# A nanobody against a HicB-like antitoxin

An asparagine on one of the target's strands lies at the heart of this site, with neighbouring strands on one side and a helix bearing aspartates on the other. The target is a bacterial protein containing a HicB-like antitoxin domain, and the binder is a nanobody that meets it with its loops CDR1, CDR2 and CDR3. All structures and outcomes here are computed, not measured, so real binding may differ.

Target sequence: MKKAYPVILSQGEKFIVAYVPDFEINTQGTDIADAIEMARDAIGVVGIDMEDDGESLPEPTAVSAVKVGSAADIVTLVDVDFGEYRRKNDMRAVKKNCTIPSWLNFEAEKAGVNFSAILTAALKNELKIQSR

Starting nanobody: EVKLVESGGGLVQPGGSLRLSCAASGFKAGYYAMGWYRQTPGKQRDLVADIFYGGSINYGDSVKGRFTISRDNTKNTVYLQMNSLKPEDTAVYYCARPIYKYGEYTYYWGQGTQVTVSS

A model of the two together, with the target as the first chain:
């Protein structure tokens, strides 16, 4: 489900500050595009967390009703696909049954390795995923 | 109800290290801007460090290279690692959640923890 929320962009000293009134979120970016991307991501993550806690998403404030602190501030609309953010943020652990050679299992247990951590690291490397 | 509780302050000799902790409750600290501020008697609270959603960090000029802000979202806790401490770092340190709106900052503040650097 998609919704569009107003975001207020203000020039900070080193960064563009983004404020999302409906969620009371502040973030910042190195430029306007980065600040919008940060705001979109924050709305998506916070919104799915609210729904998981049994809360309804806030209804977007109309752009015409948004207050700003300066005439230089920019008001923009940021669309968010909450279904996409749910898929992206699914960090649940799952069990996988697998078979390894008996001699290798013996050596691994003797060395006290963490099988889950090793498998996770190997999958990240195989799939070229660095940050999860 | 937003609540912030600082810990880890104390007396330390110059050149020493401390780590401050800020335990947050009533909200998920990883979703919001969080910061450390300090105040000496007779002065305003000054930014020491803050960390924004997505991990961007600001430091006050006097602490760059010596202090590190970080957070652990699984513990809902924000940290300030303070190294190479100087007598000028003596202050009450406050954890805060800043909110910038309508051209102004408002804050949820913790109680503060005293850091004293003296020989």
């Amino acid at each position: 489900m998609k919704k569009a929320y107003p975001v207020i962009l203000s020039q900070g000293e080193k960064f563009i500050v983004a404020y999302v009134p409906d969620f009371e979120i502040n973030t910042q970016g190195t430029d306007i595009a980065d600040a919008i991307e940060m705001a979109r991501d924050a709305i998506g993550v916070v919104g799915i967390d609210m729904e998981d806690d049994g809360e309804s998403l806030p209804e977007p404030t109309a752009v015409s009703a948004v207050k700003v602190g300066s005439a230089a501030d920019i008001v923009t609309l940021v669309d968010v696909d909450f279904g996409e953010y749910r898929r992206k943020n699914d960090m649940r652990a799952v069990k996988k049954n697998c078979t390894i050679p008996s001699w290798l299992n013996f050596e691994a247990e003797k060395a006290g390795v963490n099988f889950s951590a090793i498998l996770t690291a190997a999958l990240k490397n195989e799939l070229k995923i660095q940050s999860r | 109800e937003v609540k912030l509780v600082e810990s880890g302050g104390g007396l330390v000799q110059p050149g020493g290290s401390l780590r401050l902790s800020c335990a947050a409750s009533g909200f998920k600290a990883g979703y919001y801007a969080m910061g450390w501020y300090r105040q000496t008697p007779g002065k305003q609270r000054d930014l020491v460090a803050d960390i924004f959603y997505g991990g961007s960090i600001n430091y006050g000029d006097s602490v760059k290279g010596r202090f590190t802000i970080s957070r652990d979202n699984t513990k809902n806790t924000v940290y300030l690692q303070m190294n190479s401490l100087k007598p000028e770092d003596t202050a009450v340190y406050y954890c805060a959640r800043p909110i910038y709106k309508y051209g102004e900052y408002t804050y949820y503040w913790g109680q503060g923890t005293q850091v004293t650097v003296s020989s």

Residues are numbered sequentially along each chain, not by an antibody scheme. Every swap is in the binder, and each variant is compared with the baseline, the best design so far.

## CDR2 and the target's strands

What does A33P+Y53F do? In the binder, Ala33 of CDR1 grazes target Asn26, while Tyr53 of CDR2 rests on target Asp41 and Ala42, with a hydrogen bond to Asp41 and a backbone one to target Thr27.

The variant ranks about the same, so the baseline stays. Pro33 sits against Asn26, and Phe53 loses the Asp41 hydrogen bond but reaches target Val45. The hydroxyl may be dispensable, although the two swaps could offset each other.

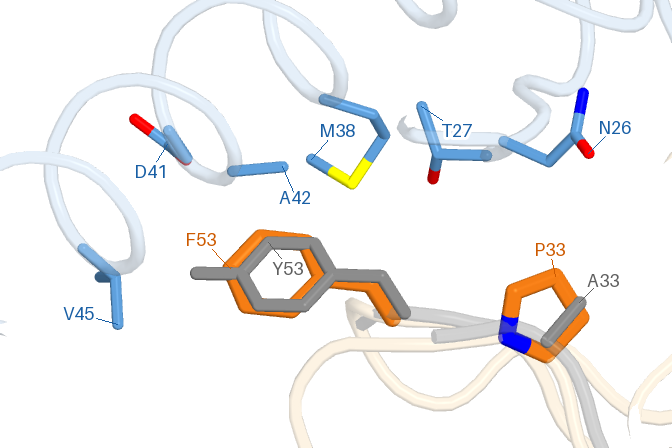
A33P+Y53F near target Asn26, Thr27, Asp41 and Val45, with old side chains in gray, new ones in orange and target residues in blue. The close-ups each come from a single predicted structure, whose polar contacts are dashed; the text goes by what most predictions agree on, which may be fewer bonds.

How does F52W fare? The binder's Phe52, in CDR2, lies against target Thr27 and Gln28.

This variant ranks better and becomes the baseline. Trp52 keeps those contacts and extends to target Val17 and Asn26. Its larger ring system probably covers the strands more fully, outweighing the loss of binder Tyr53's backbone hydrogen bond to Thr27.

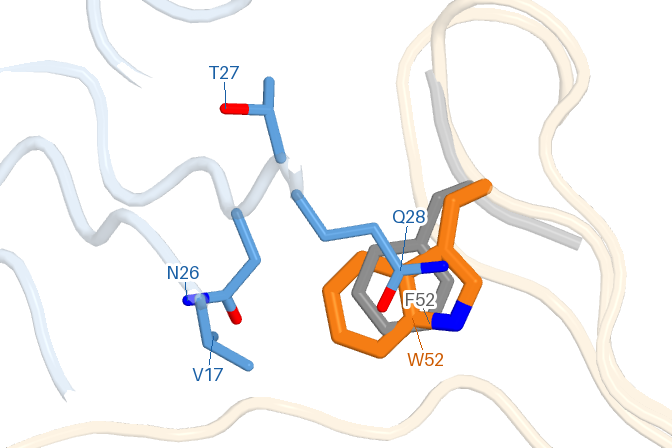
F52W with target Val17, Asn26, Thr27 and Gln28.

## CDR3 and the binder's tyrosines

What happens with K101I? Lys101 in the binder's CDR3 leans on target Tyr19.

The swap ranks worse. Ile101 still meets Tyr19, so the contacts do not explain the drop. Lysine's charge or flexibility may suit this spot.

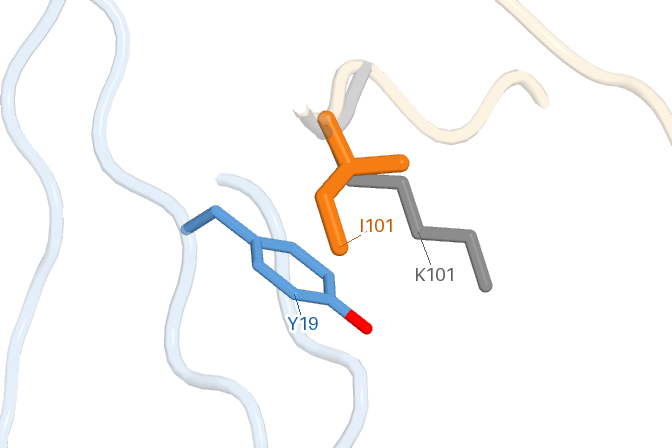
K101I beside target Tyr19.

What about Y100L, next door? The binder's Tyr100 touches target Ser10 and Val17 and makes a backbone hydrogen bond to target Asn26.

It ranks far worse. Leu100 keeps the backbone bond but loses Ser10 and Val17, and binder Ser56 loses its hydrogen bond to target Gln28. Leucine seems to fit this strand surface poorly compared with a flat ring.

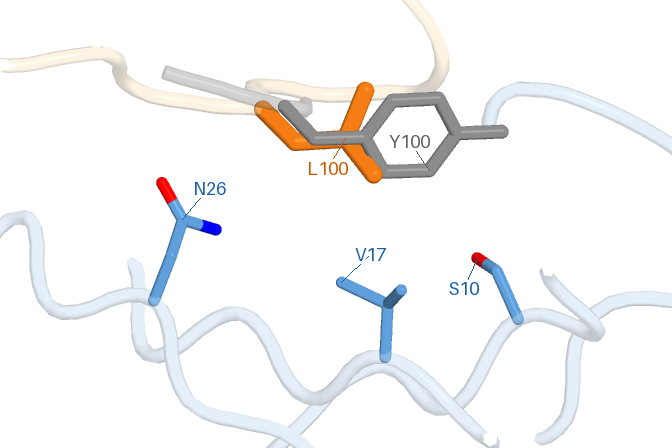
Y100L with target Ser10, Val17 and Asn26.

How does Y53W+Y100V compare? In the baseline, binder Tyr53 contacts target Thr27, Asp41 and Ala42 and hydrogen-bonds to Asp41, while binder Tyr100 covers target Ser10 and Val17.

The pair ranks worse. Trp53 keeps the hydrogen bond and adds target Met38 and Val45. Val100 touches target Val17 and Asn26 but loses Ser10. Wider contact with the helix does not ensure a better rank, and neither swap can be blamed alone.

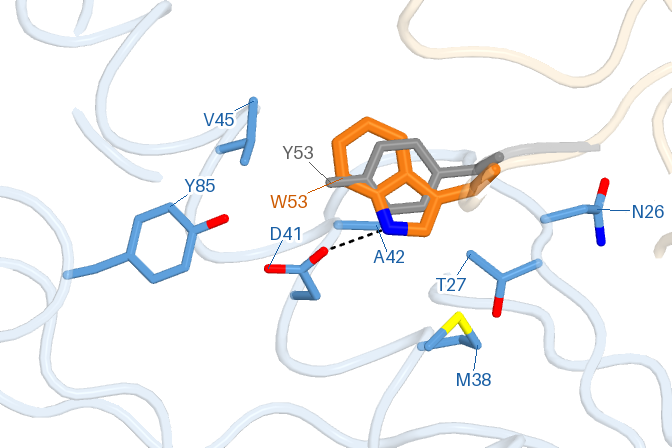
Y53W near target Thr27, Met38, Asp41, Ala42 and Val45.

What comes of Y32I+Y102R? The binder's Tyr32, in CDR1, rests on target Ile25, and its Tyr102, in CDR3, lies against target Ile8, Lys67 and Val68.

This variant ranks far worse. Ile32 only brushes target Glu24 and Asn26, and Arg102 finds no lasting partner. Nearby, binder Tyr100 loses its backbone bond to Asn26, and binder Lys101 leaves target Tyr19. An arginine close to Lys67 may be repelled and unsettle CDR3, but losing either ring could contribute.

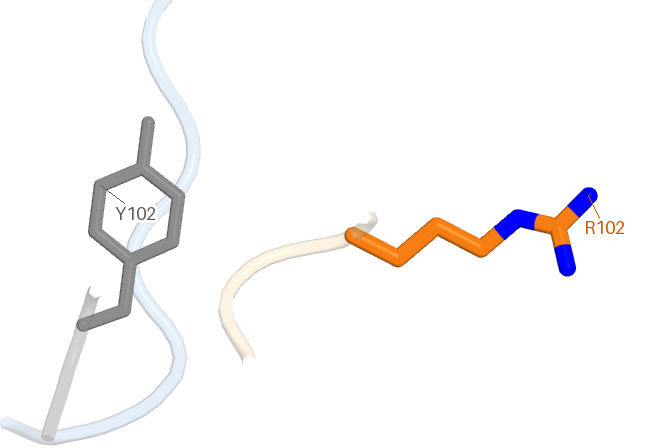
Y102R, with the old binder laid onto the new pose and no target residue close enough to be drawn.

## The target's helix at Asp41

What is the effect of Y53R? The binder's Tyr53 spans target Thr27 on the strand and Asp41 and Ala42 on the helix, hydrogen-bonding to Asp41.

Arginine ranks worse here. Arg53 forms a salt bridge with Asp41 and still touches Ala42, but it loses Thr27. The charge pair apparently cannot replace a ring seated between strand and helix.

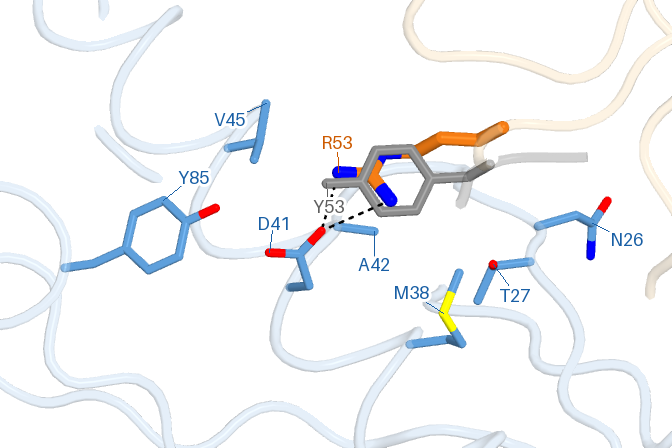
Y53R near target Thr27, Asp41 and Ala42.

And how does Y53V do? It replaces the same binder tyrosine, which touches target Thr27, Asp41 and Ala42, with a small branched side chain.

The result ranks far worse. Val53 only skims target Asn26 and Thr27 and has no contact with the helix. It is probably too short to cross the gap, since phenylalanine, tryptophan and arginine all reach Asp41 and Ala42.

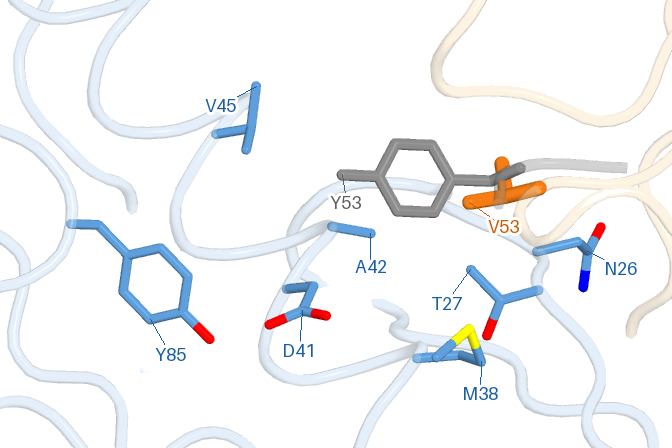
Y53V with target Asn26, Thr27, Asp41 and Ala42.

## The target's strands around Val17 and Tyr19

Where does A29L+W52F land? The binder's Ala29, in CDR1, has no regular contact with the target, while its Trp52 covers target Val17, Asn26, Thr27 and Gln28.

It ranks worse than the baseline. Leu29 also stays off the target, and Phe52 misses Val17, as binder Tyr100 now does too. The smaller ring is the likelier cause, though this pair does not isolate it.

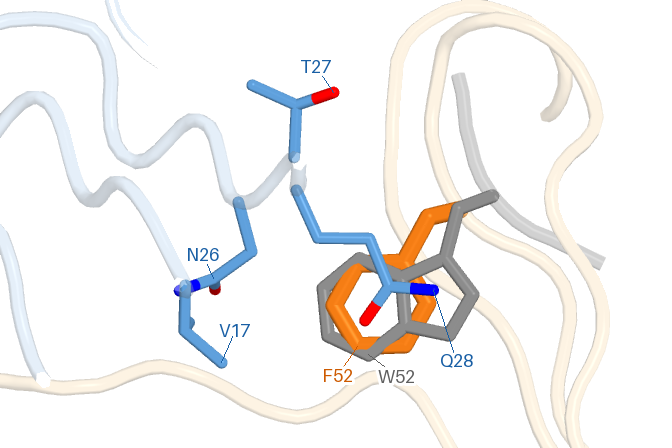
W52F with target Val17, Asn26, Thr27 and Gln28.

What does W52Y change? Tyrosine brings a single ring and a hydroxyl to the spot where binder Trp52 meets target Val17 and Asn26 through Gln28.

This swap ranks worse. Tyr52 holds Asn26, Thr27 and Gln28 but loses Val17. Binder Tyr53 regains its backbone bond to Thr27, which suggests that this bond is worth less than tryptophan's reach.

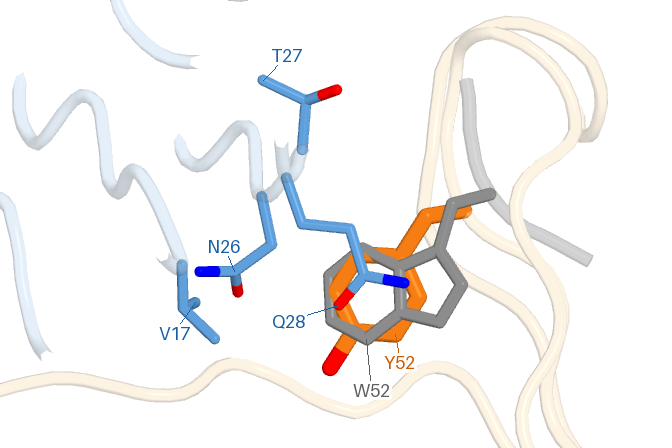
W52Y with target Val17, Asn26, Thr27 and Gln28.

How does W52F+I57T turn out? Binder Trp52 lies across target Val17 and Asn26 through Gln28, whereas Ile57, further along CDR2, makes no consistent contact.

Together the swaps rank worse. Phe52 again falls short of Val17, and Thr57 just grazes target Phe15. A salt bridge appears between binder Arg97 and target Glu24, but it seems not to make up for the smaller ring.

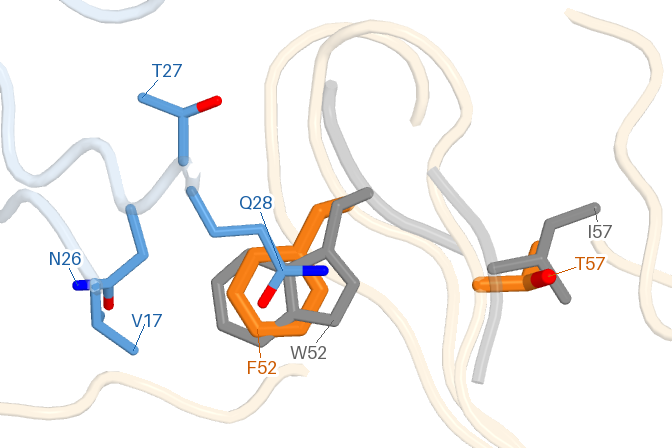
W52F+I57T with target Val17, Asn26, Thr27 and Gln28.

What follows from K101L? The binder's Lys101 rests against the ring of target Tyr19.

Leucine ranks worse. Leu101 keeps that contact, and binder Arg97 gains a hydrogen bond to the backbone of target Glu24, so the contacts offer no explanation. With isoleucine also ranking worse, the position may prefer a long, charged side chain to a branched, oily one.

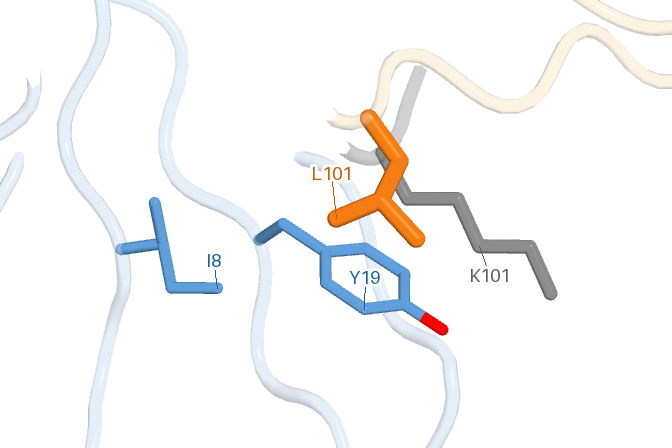
K101L with target Ile8 and Tyr19.

## CDR2 and the target's Phe15 loop

What does I57T+P98S bring? The binder's Ile57 has no settled partner on the target, and its Pro98, in CDR3, lightly touches target Asn26.

The variant ranks better, and both swaps join Trp52 in the baseline. Thr57 only brushes target Lys14, Phe15 and Gln28, and Ser98 remains at the fringe of Asn26. The clearer changes lie elsewhere: binder Tyr31 gains a hydrogen bond to target Asp49, and binder Ile99 settles against target Tyr19 and Glu24, while binder Tyr32 leaves target Ile25. Removing proline may let CDR3 adjust, but neither swap is tested alone.

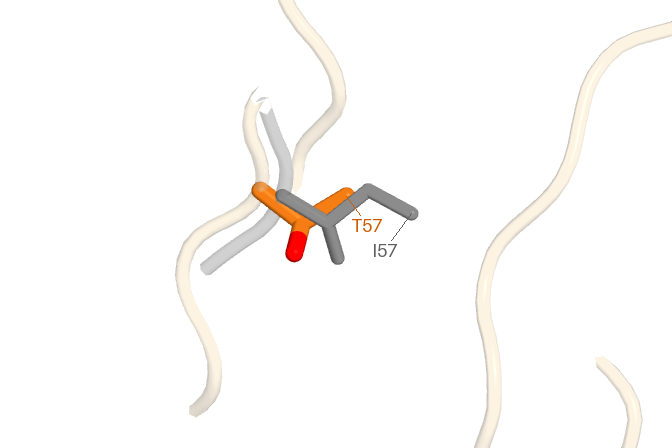
I57T, with no target residue close enough to be drawn.

How does W52F alone fare on this baseline? Binder Trp52 still contacts target Val17, Asn26, Thr27 and Gln28.

It ranks worse. Phe52 loses Val17, although binder Tyr32 returns to target Ile25. This isolated swap supports the inference that tryptophan's value lies in reaching Val17.

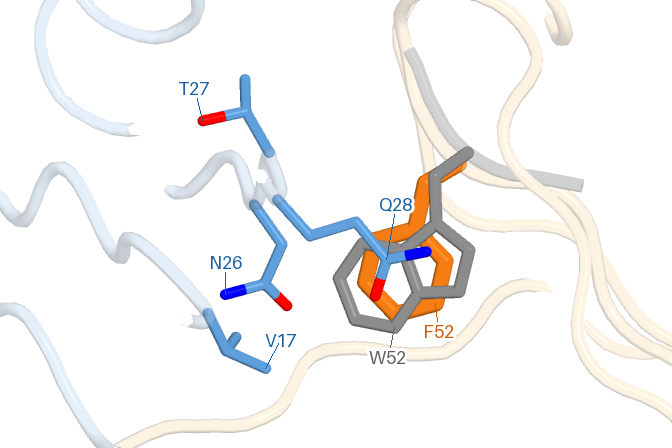
W52F beside target Val17, Asn26, Thr27 and Gln28.

What happens with T57Y+N58L? In the binder's CDR2, Thr57 skims target Lys14, Phe15 and Gln28, and Asn58 lies against Phe15.

The pair ranks worse. Tyr57 makes no lasting contact, and Leu58 leaves Phe15 and only grazes Lys14. Larger, oilier side chains may fit this edge poorly, though their separate effects are unknown.

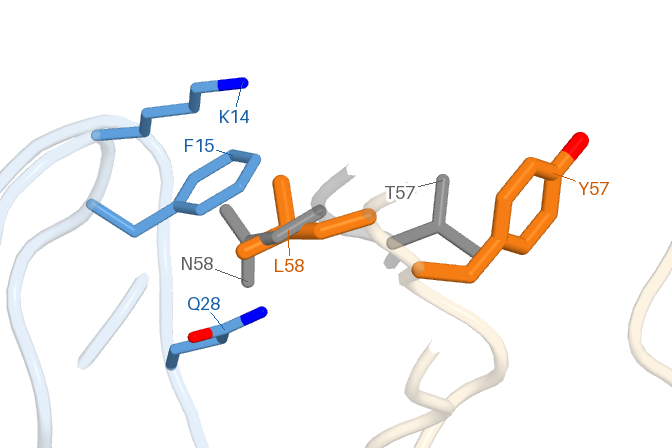
T57Y+N58L with target Lys14, Phe15 and Gln28.

## The whole interface

The best design overall carries F52W+I57T+P98S. It ranks far better than the starting nanobody, and its interface is predicted with confidence.

Final nanobody: EVKLVESGGGLVQPGGSLRLSCAASGFKAGYYAMGWYRQTPGKQRDLVADIWYGGSTNYGDSVKGRFTISRDNTKNTVYLQMNSLKPEDTAVYYCARSIYKYGEYTYYWGQGTQVTVSS

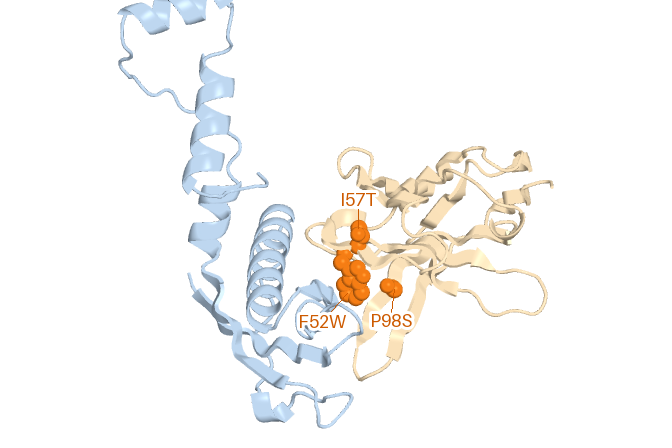
The final complex, with the target in pale blue, the binder in pale orange and the side chains changed by F52W+I57T+P98S as orange spheres.

The predictions favor a binder that lays aromatic rings across the target's strands and helix. Binder position 52 does best with tryptophan, which reaches target Val17 where phenylalanine and tyrosine do not. Position 53 suits a ring spanning target Thr27, Asp41 and Ala42, either tyrosine or possibly phenylalanine. In CDR3, they favor Tyr100 on target Val17 with its backbone bond to Asn26, and Lys101 against target Tyr19.

Support for binder Thr57 and Ser98, and for keeping Tyr32, Asn58 and Tyr102, comes only from paired swaps. Binder Lys28 and Tyr31 hold target Asp49 through a salt bridge and a hydrogen bond, though no variant tests them.

In the binder, the predictions argue against a smaller ring at 52, valine or arginine at 53, leucine at 100, and isoleucine or leucine at 101. They also discourage giving up a well-seated ring to gain a salt bridge.